The target is an archaeal protein annotated as containing a NusB/RsmB/TIM44 domain, and the sequence here may be just one domain of it. The site is a mostly helical surface, with an adjoining loop, where hydrophobic side chains lie among glutamates and lysines. The binder is a 118-residue nanobody.

Target sequence: MNDEDLVRILTNAGLAQFGDSLLNFAYSIALTETTGRPRGTKVQDKILADAAARAGLRKRLPRRVGRGDVANSLEALLGHVWLQKMITLEEIVSCLRLESPDHSKNFSILAEVALSKLRKQS

Starting nanobody: QVQLQESGGGLVQAGGSLRLSCAASGTISSIDFLGWYRQAPGKERELVAGIVTGTVIVYADSVKSRFTISRDNAKNTVYLQMNSLKPEDTAVYYCAAMRFTRTGDDYWGQGTQVTVSS

Structure prediction before any mutation:
């Protein structure tokens, strides 16, 4: 996968919208299993944007994007990789549990895993 | 079924170095995470360093640049080189192996004590 294709993924609104649902679901699963009680929640844009920056996605985006656009890039990345069958829901949920309680770190690890899978395919 | 055998812990003065080893055996070809956690008295177990999906290396912020994780594929062994040790690094260090599956198979070593004196 070349850099232009990656930027198209990271800036794709449809992939970000899908990835938002995917990551909120996966995060809710992780919390439900951790607490033993049903939990439904939404990941804050701040957490996703920080994770995206830690994983180097911010540097791949157009200049003058906002925090929401940075968060969307991580959502779009995971949405794409999941739709391409490169990652399973179980892998996503497991990454979200690697470090207690630093959720931004776990999402950054997940983003790096997704990028690694794309590099192997291209 | 994965078995983990740890070695290398001990007592060391601040500023010193230690090298931890963890030999993995069994069904290791399906392991998605292999690395190190630590637990200090009265604290929760925390991630120190790991290799995720065989390629992504992660470190806790508190040990970045001082600790290095590596592995020897021929011996199925993961190492943690710990340099510039500080008293706050004192903990029991656990080798961990995890499968990212629905059953959530996690395997832990017995732990090795690292004590850093001032």
């Amino acid at each position: 996968m070349n850099d232009e294709d990656l930027v198209r993924i990271l800036t794709n609104a449809g992939l970000a919208q899908f990835g938002d649902s995917l990551l909120n679901f996966a995060y809710s699963i992780a919390l439900t299993e951790t607490t033993g009680r049903p939990r439904g929640t939404k990941v804050q844009d701040k957490i996703l944007a920080d994770a995206a920056a830690r994983a180097g996605l911010r540097k791949r985006l157009p200049r003058r994007v906002g925090r929401g656009d940075v968060a969307n890039s991580l959502e779009a990345l995971l949405g794409h990789v999941w739709l391409q069958k490169m990652i399973t829901l179980e892998e996503i949920v497991s990454c979200l549990r690697l470090e207690s309680p630093d959720h931004s770190k776990n999402f950054s690890i997940l983003a790096e895993v997704a990028l690694s899978k794309l590099r192997k395919q291209s | 079924q994965v078995q983990l055998q740890e070695s290398g812990g001990g007592l060391v003065q601040a500023g010193g170095s230690l090298r931890l080893s963890c030999a993995a055996s069994g069904t290791i070809s399906s392991i998605d995470f292999l690395g190190w956690y630590r637990q200090a008295p009265g604290k929760e177990r925390e991630l120190v360093a790991g290799i995720v999906t065989g390629t992504v290396i992660v470190y806790a912020d508190s040990v970045k640049s001082r600790f290095t994780i590596s592995r020897d594929n021929a011996k199925n062994t993961v190492y943690l080189q710990m340099n510039s040790l500080k008293p706050e690094d004192t903990a029991v260090y656990y080798c961990a192996a995890m499968r990212f599956t629905r059953t959530g198979d996690d395997y832990w070593g017995q732990g090795t004590q690292v004590t850093v004196s001032s």

Numbering runs sequentially along each chain, without an antibody scheme. All structures and outcomes here are computed, so however reasonable a binding effect sounds, it has not been measured.

In the starting model, the nanobody's F33 (CDR1) and F100 (CDR3) lie against target L98, while CDR2 covers target I109, E112 and V113. The framework joins in: Y37 hydrogen-bonds to the backbone of target L98, L47 rests on target E99, and D61 forms a salt bridge with target K105. Each mutation is made on the current lead, the best design so far, and compared with it.

## Design 1: V52→F

V52→F, in CDR2, is predicted to be strongly deleterious. The valine sits against target I109 and V113, whereas the phenylalanine variant has no reliable binding mode. Both side chains are hydrophobic, so the likely problem is fitting a large ring into the space a valine occupies.

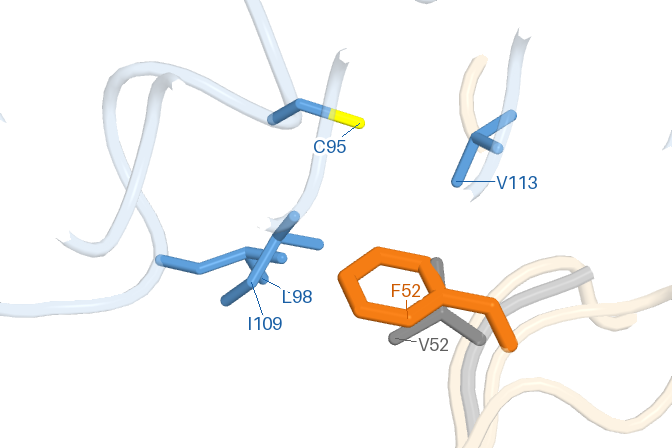
V52→F laid onto the earlier design's pose near target L98, I109 and V113, with the old side chain gray, the new one orange and target residues blue. Here and below, any dashes link polar atoms that lie close in one sampled model; a bond that most other predictions lack is treated as absent in the text.

## Design 2: V52→I

The more conservative V52→I also gives a large predicted loss. Isoleucine keeps valine's branching and adds just one carbon, yet the fit against target I109 and V113 gives way to an uncertain pose. Taken with phenylalanine, this suggests very little spare room.

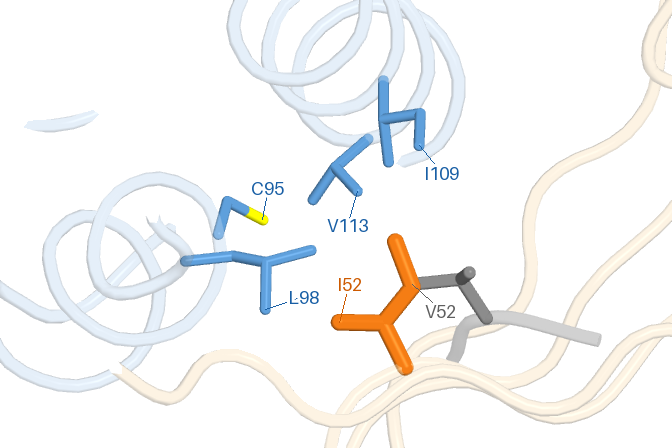
V52→I with target C95, L98, I109 and V113.

## Design 3: V56→N

V56→N, further along CDR2, comes out far behind in the prediction. The valine leans on target E112 and V113, and with asparagine the nanobody cannot be placed reliably. A polar amide is probably a poor cover for V113 and the carbon stem of E112, since burying it means shedding water.

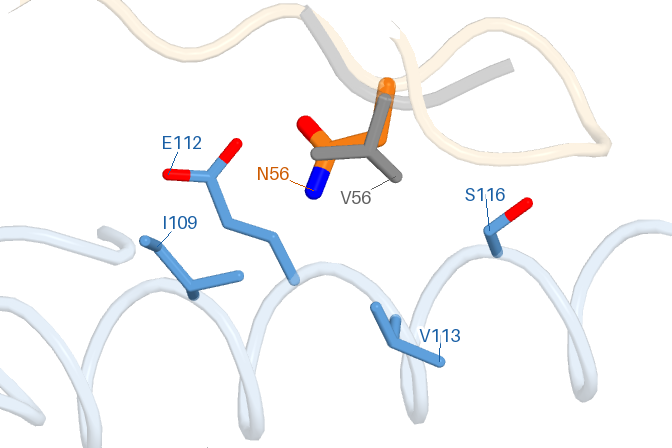
V56→N laid onto the earlier design's pose, beside target I109, E112, V113 and S116.

## Design 4: T53→M

T53→M, in CDR2, is predicted to be beneficial. The threonine touches target V113, while the methionine lies against target E91 instead, and the nanobody's V52 gains contact with target L98. A long, flexible, uncharged side chain can settle along the nonpolar part of a glutamate, and that, with the extra cover for L98, may explain the gain. This design becomes the current lead.

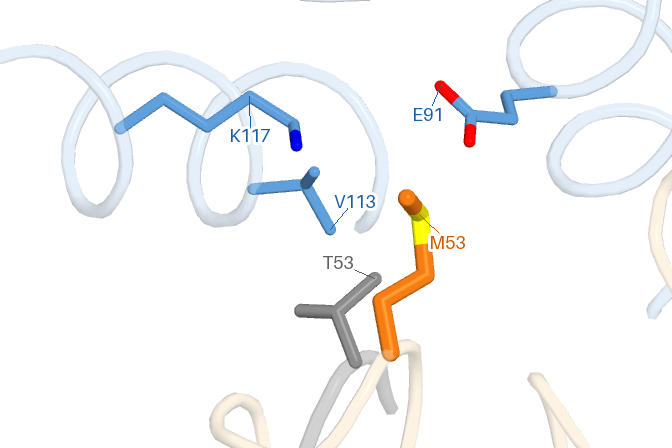
T53→M with target E91, V113 and K117.

## Design 5: R102→E

Reversing a CDR3 charge with R102→E is predicted to be very harmful. The arginine only grazes target E90, and the glutamate variant has no dependable pose. Repulsion from E90 could contribute, although so faint an original contact makes that a tentative explanation.

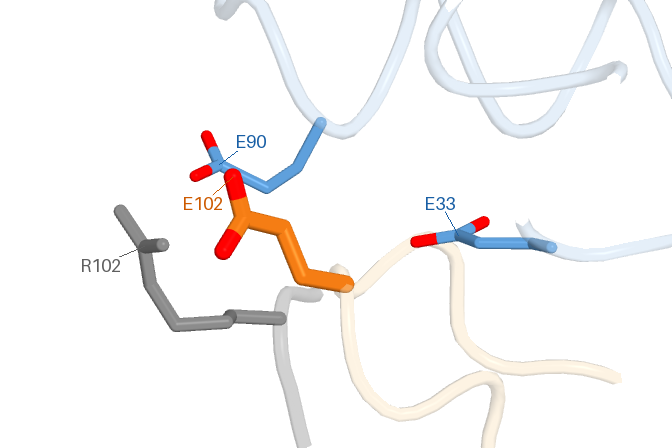
R102→E laid onto the earlier design's pose, near target E33 and E90.

## Design 6: Y59→K

A large predicted loss follows from Y59→K, at the end of CDR2. The tyrosine hydrogen-bonds to target K105 through its backbone, and with lysine the binding mode becomes uncertain. Lysine has the same backbone, so that contact does not explain the result. The ring may support the nanobody's local structure, or a positive charge may be unwelcome near K105.

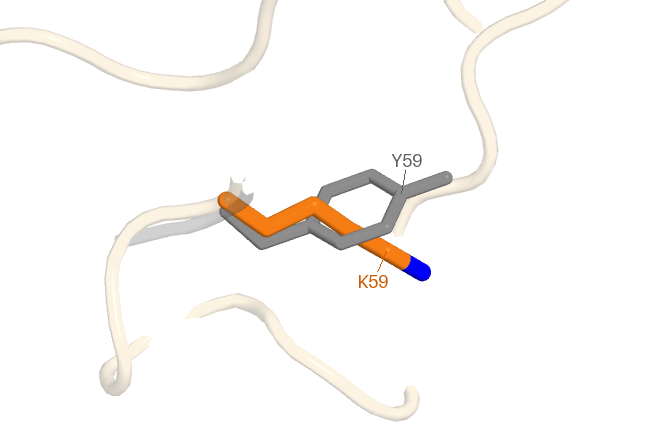
Y59→K laid onto the earlier design's pose, with no target residue close enough to be drawn.

## Design 7: T55→W

T55→W, in CDR2, is predicted to be highly deleterious. The threonine makes a hydrogen bond to target S116, while the tryptophan variant yields no trustworthy complex. Swapping a small hydroxyl-bearing side chain for a double ring plausibly disrupts that bond and crowds the target helix.

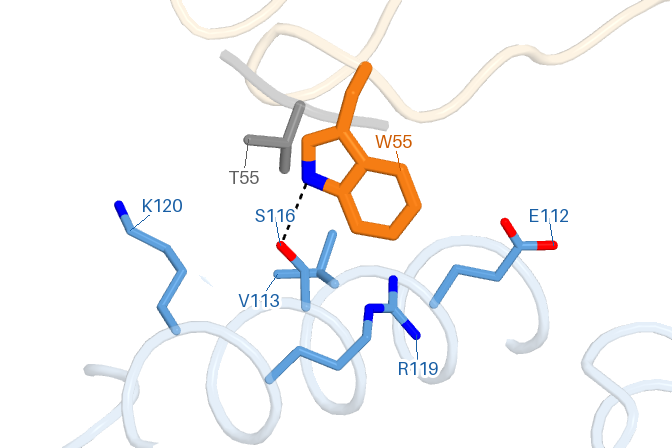
T55→W with target E112, V113, S116, R119 and K120.

## Design 8: V58→M

With V58→M in CDR2, the design falls far behind in the prediction. The valine rests against target I109, and methionine leaves the docking unresolved. It is still hydrophobic, but longer and unbranched, which suggests that this contact depends on valine's compact shape.

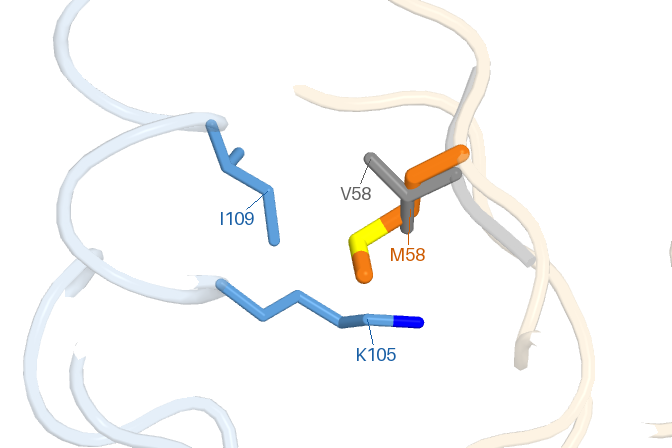
V58→M with target K105 and I109.

## Design 9: R102→H

R102→H, in CDR3, is predicted to be strongly harmful. Where arginine merely brushes target E90, histidine both presses against it and hydrogen-bonds to it. The nanobody's M53 also picks up target V113, its D61 forms a salt bridge with target R54, and its E46 is no longer near the like-charged target E99. However, its V52 loses target I109.

Most of this sounds favorable, so the contacts do not readily explain the outcome. Losing the hydrophobic contact with I109, or arginine's positive charge, may outweigh the additions.

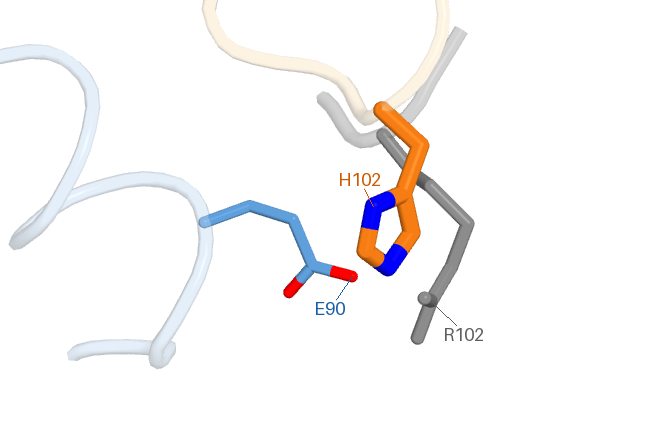
R102→H beside target E90.

## Design 10: T55→N

T55→N, in CDR2, brings a large predicted loss. Threonine's hydrogen bond to target S116 gives way to a complex that cannot be modelled with confidence, even though asparagine can form hydrogen bonds too. Since tryptophan also loses, the position seems to need threonine's particular size and hydroxyl placement.

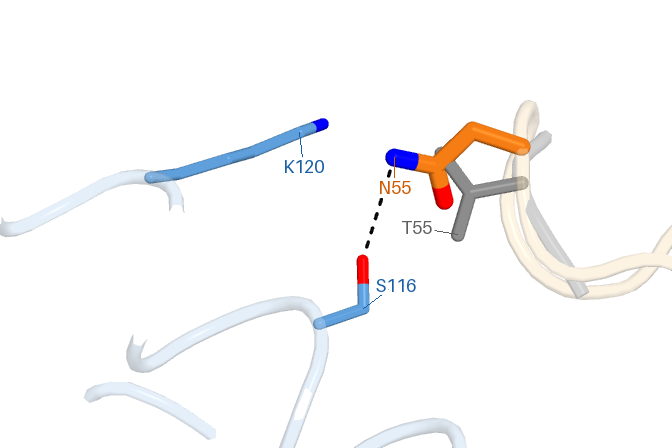
T55→N with target S116 and K120.

## Design 11: R102→Y

R102→Y, in CDR3, comes out far behind in the prediction. The arginine has only a marginal contact with target E90, yet the tyrosine variant finds no convincing pose. Like glutamate and histidine, tyrosine gives up a dependable positive charge, which may matter near this acidic patch even without close contact.

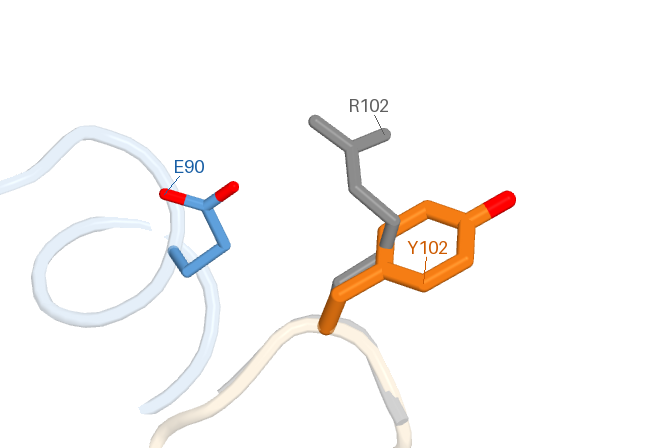
R102→Y beside target E90.

## Design 12: M98→F

M98→F, in the nanobody's CDR3, is predicted to be deleterious. The methionine hardly reaches target L98 (the shared number is a coincidence), whereas phenylalanine lies firmly against it, and the nanobody's M53 gains target V113. These added contacts do not account for a loss. Perhaps a rigid ring disturbs the arrangement of the nanobody's F33 and F100, which already cover that leucine.

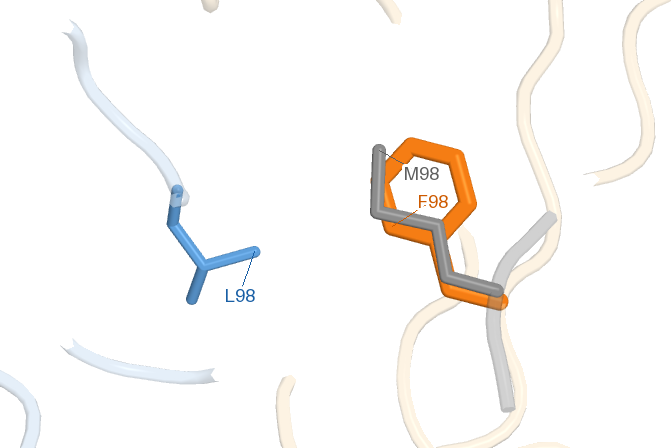
The nanobody's M98→F beside target L98.

## Design 13: F100→S

The prediction for F100→S, in CDR3, is a large loss. The phenylalanine spans target E91, S94 and L98, lying along one face of a helix, and with serine no reliable pose remains. A small polar side chain cannot cover the same surface, so the ring probably serves as an anchor.

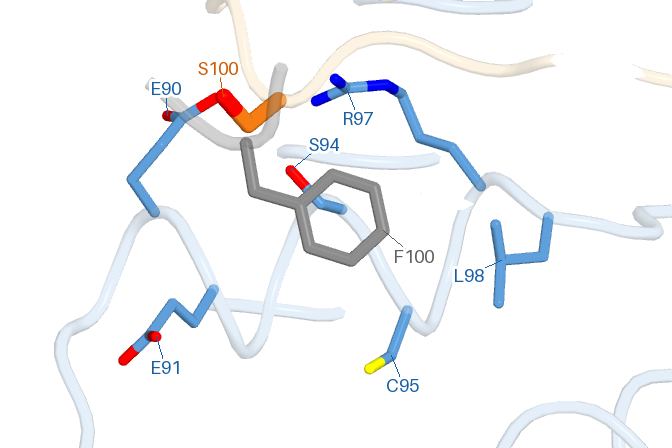
F100→S with target E90, E91, S94, C95, R97 and L98.

## Design 14: I31→F

I31→F, in CDR1, is predicted to be helpful. Neither isoleucine nor phenylalanine makes steady contact with the target, so direct contacts do not explain it. The ring might improve the nanobody's own packing and help position its loops. This becomes the current lead, carrying T53→M and I31→F.

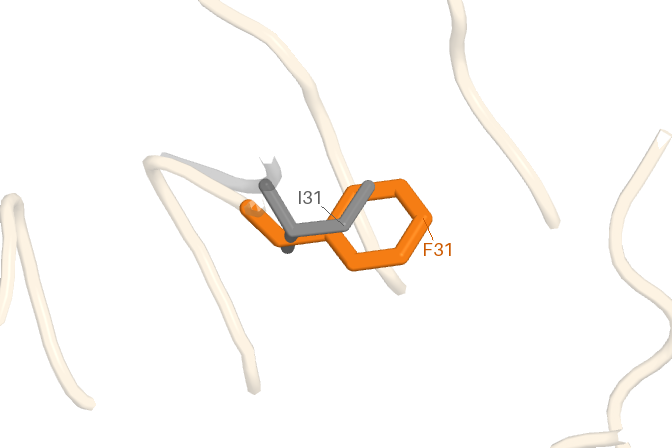
I31→F, with no target residue close enough to be drawn.

## Design 15: R102→F

R102→F, in CDR3, comes out behind in the prediction. In the current lead, the arginine now forms a salt bridge with target E90. Phenylalanine lies against that glutamate but cannot pair with its charge. Every replacement tried here loses, consistent with a preference for a long, positive side chain.

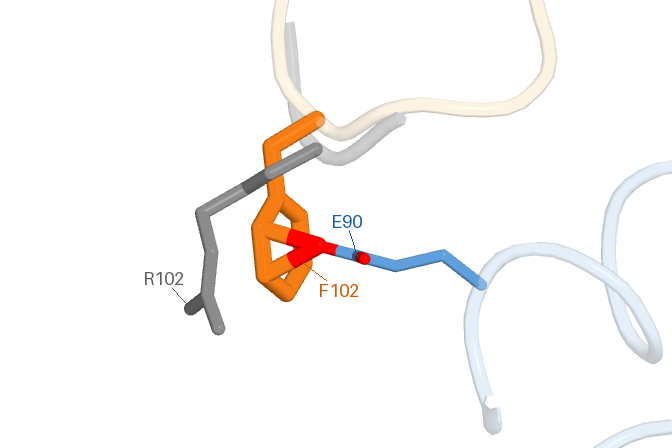
R102→F beside target E90.

## Design 16: M53→E

M53→E, in CDR2, is predicted to be severely deleterious. The methionine lies along target E91, and the glutamate variant has no well-defined pose. Glutamate offers similar reach but would bring a negative charge up to E91, which already has the nanobody's D32 nearby. Methionine's advantage over threonine therefore probably depends on reach without that charge.

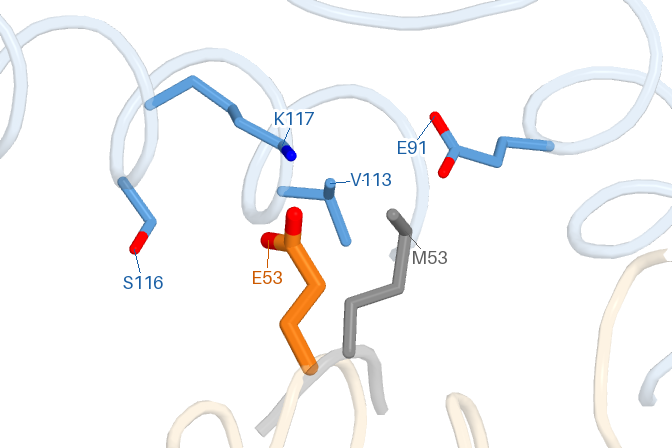
M53→E laid onto the earlier design's pose, among target E91, V113, S116 and K117.

## Design 17: M98→K

M98→K, in the nanobody's CDR3, gives a predicted gain. Lysine, like methionine, only skims target L98, but the nanobody's R102 now nestles against target E90. No salt bridge appears for the lysine, so any benefit is probably indirect, through the loop's shape or added positive charge facing an acidic site. Given the loss with phenylalanine, a flexible chain seems to suit this position better than a ring. The mutation joins T53→M and I31→F in the current lead.

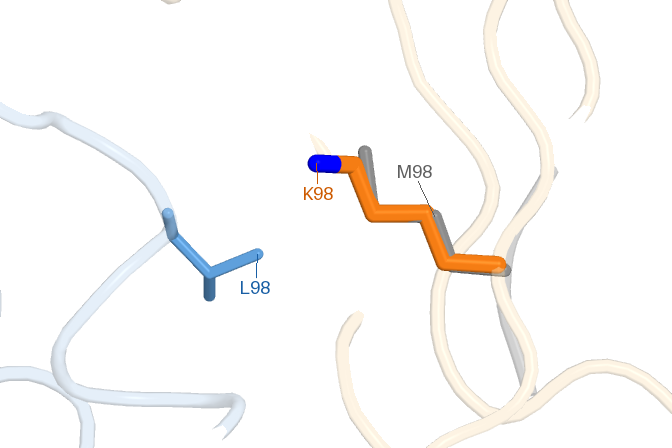
The nanobody's M98→K beside target L98.

## Design 18: F33→S

F33→S, in CDR1, is predicted to be very harmful. The phenylalanine sits snugly against target L98, which serine scarcely reaches. The nanobody's L47 also loses a backbone hydrogen bond to target E99, and its R102 loses its packing against target E90, although its M53 gains target V113. Removing the ring seems to loosen the interface well beyond the mutated position.

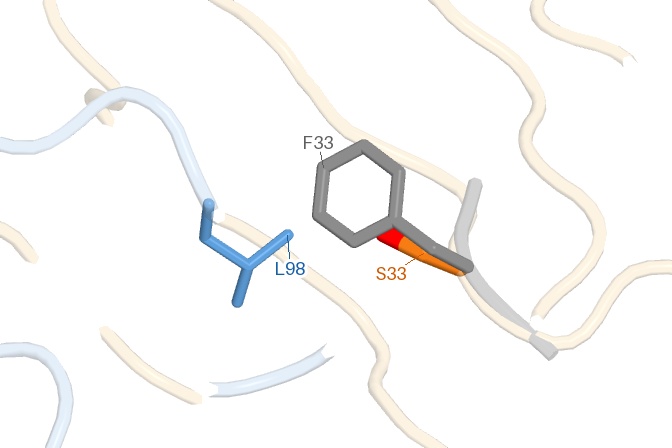
F33→S beside target L98.

## What the predictions favor

The best design overall is design 17, which combines I31→F, T53→M and M98→K. It comes out far ahead of the starting nanobody in the prediction, and its interface is modelled with confidence.

Final nanobody: QVQLQESGGGLVQAGGSLRLSCAASGTISSFDFLGWYRQAPGKERELVAGIVMGTVIVYADSVKSRFTISRDNAKNTVYLQMNSLKPEDTAVYYCAAKRFTRTGDDYWGQGTQVTVSS

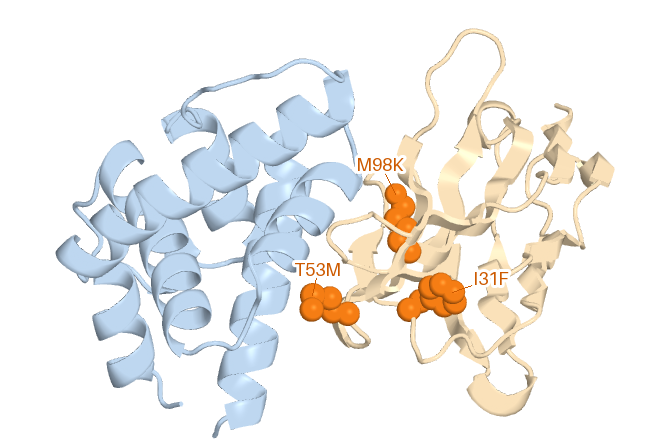
The whole final complex, with the target pale blue, the nanobody pale orange and the side chains changed by I31→F, T53→M and M98→K as orange spheres.

The predictions favor a close-fitting hydrophobic core over target L98, I109 and V113. On the nanobody, that means aromatic rings at F33 and F100 and compact valines at V52, V56 and V58. Small, hydroxyl-bearing T55 suits target S116, and Y59 is best retained. Framework Y37 and L47 hold their contacts with target L98 and E99, though neither is tested by mutation.

Toward the target's acidic E90 and E91, the predictions favor a long, uncharged M53 and a positive R102 on the nanobody. Its F31 and flexible K98 also help, apparently indirectly.

The changes to avoid are enlarging V52 or V58, making V56 polar, replacing T55 with a bulky or amide side chain, shrinking the F33 or F100 rings, and placing glutamate at nanobody positions 53 or 102. Extra contacts alone are a poor guide here, since rings at nanobody positions 98 and 102 can touch the target more closely and still be predicted to weaken binding.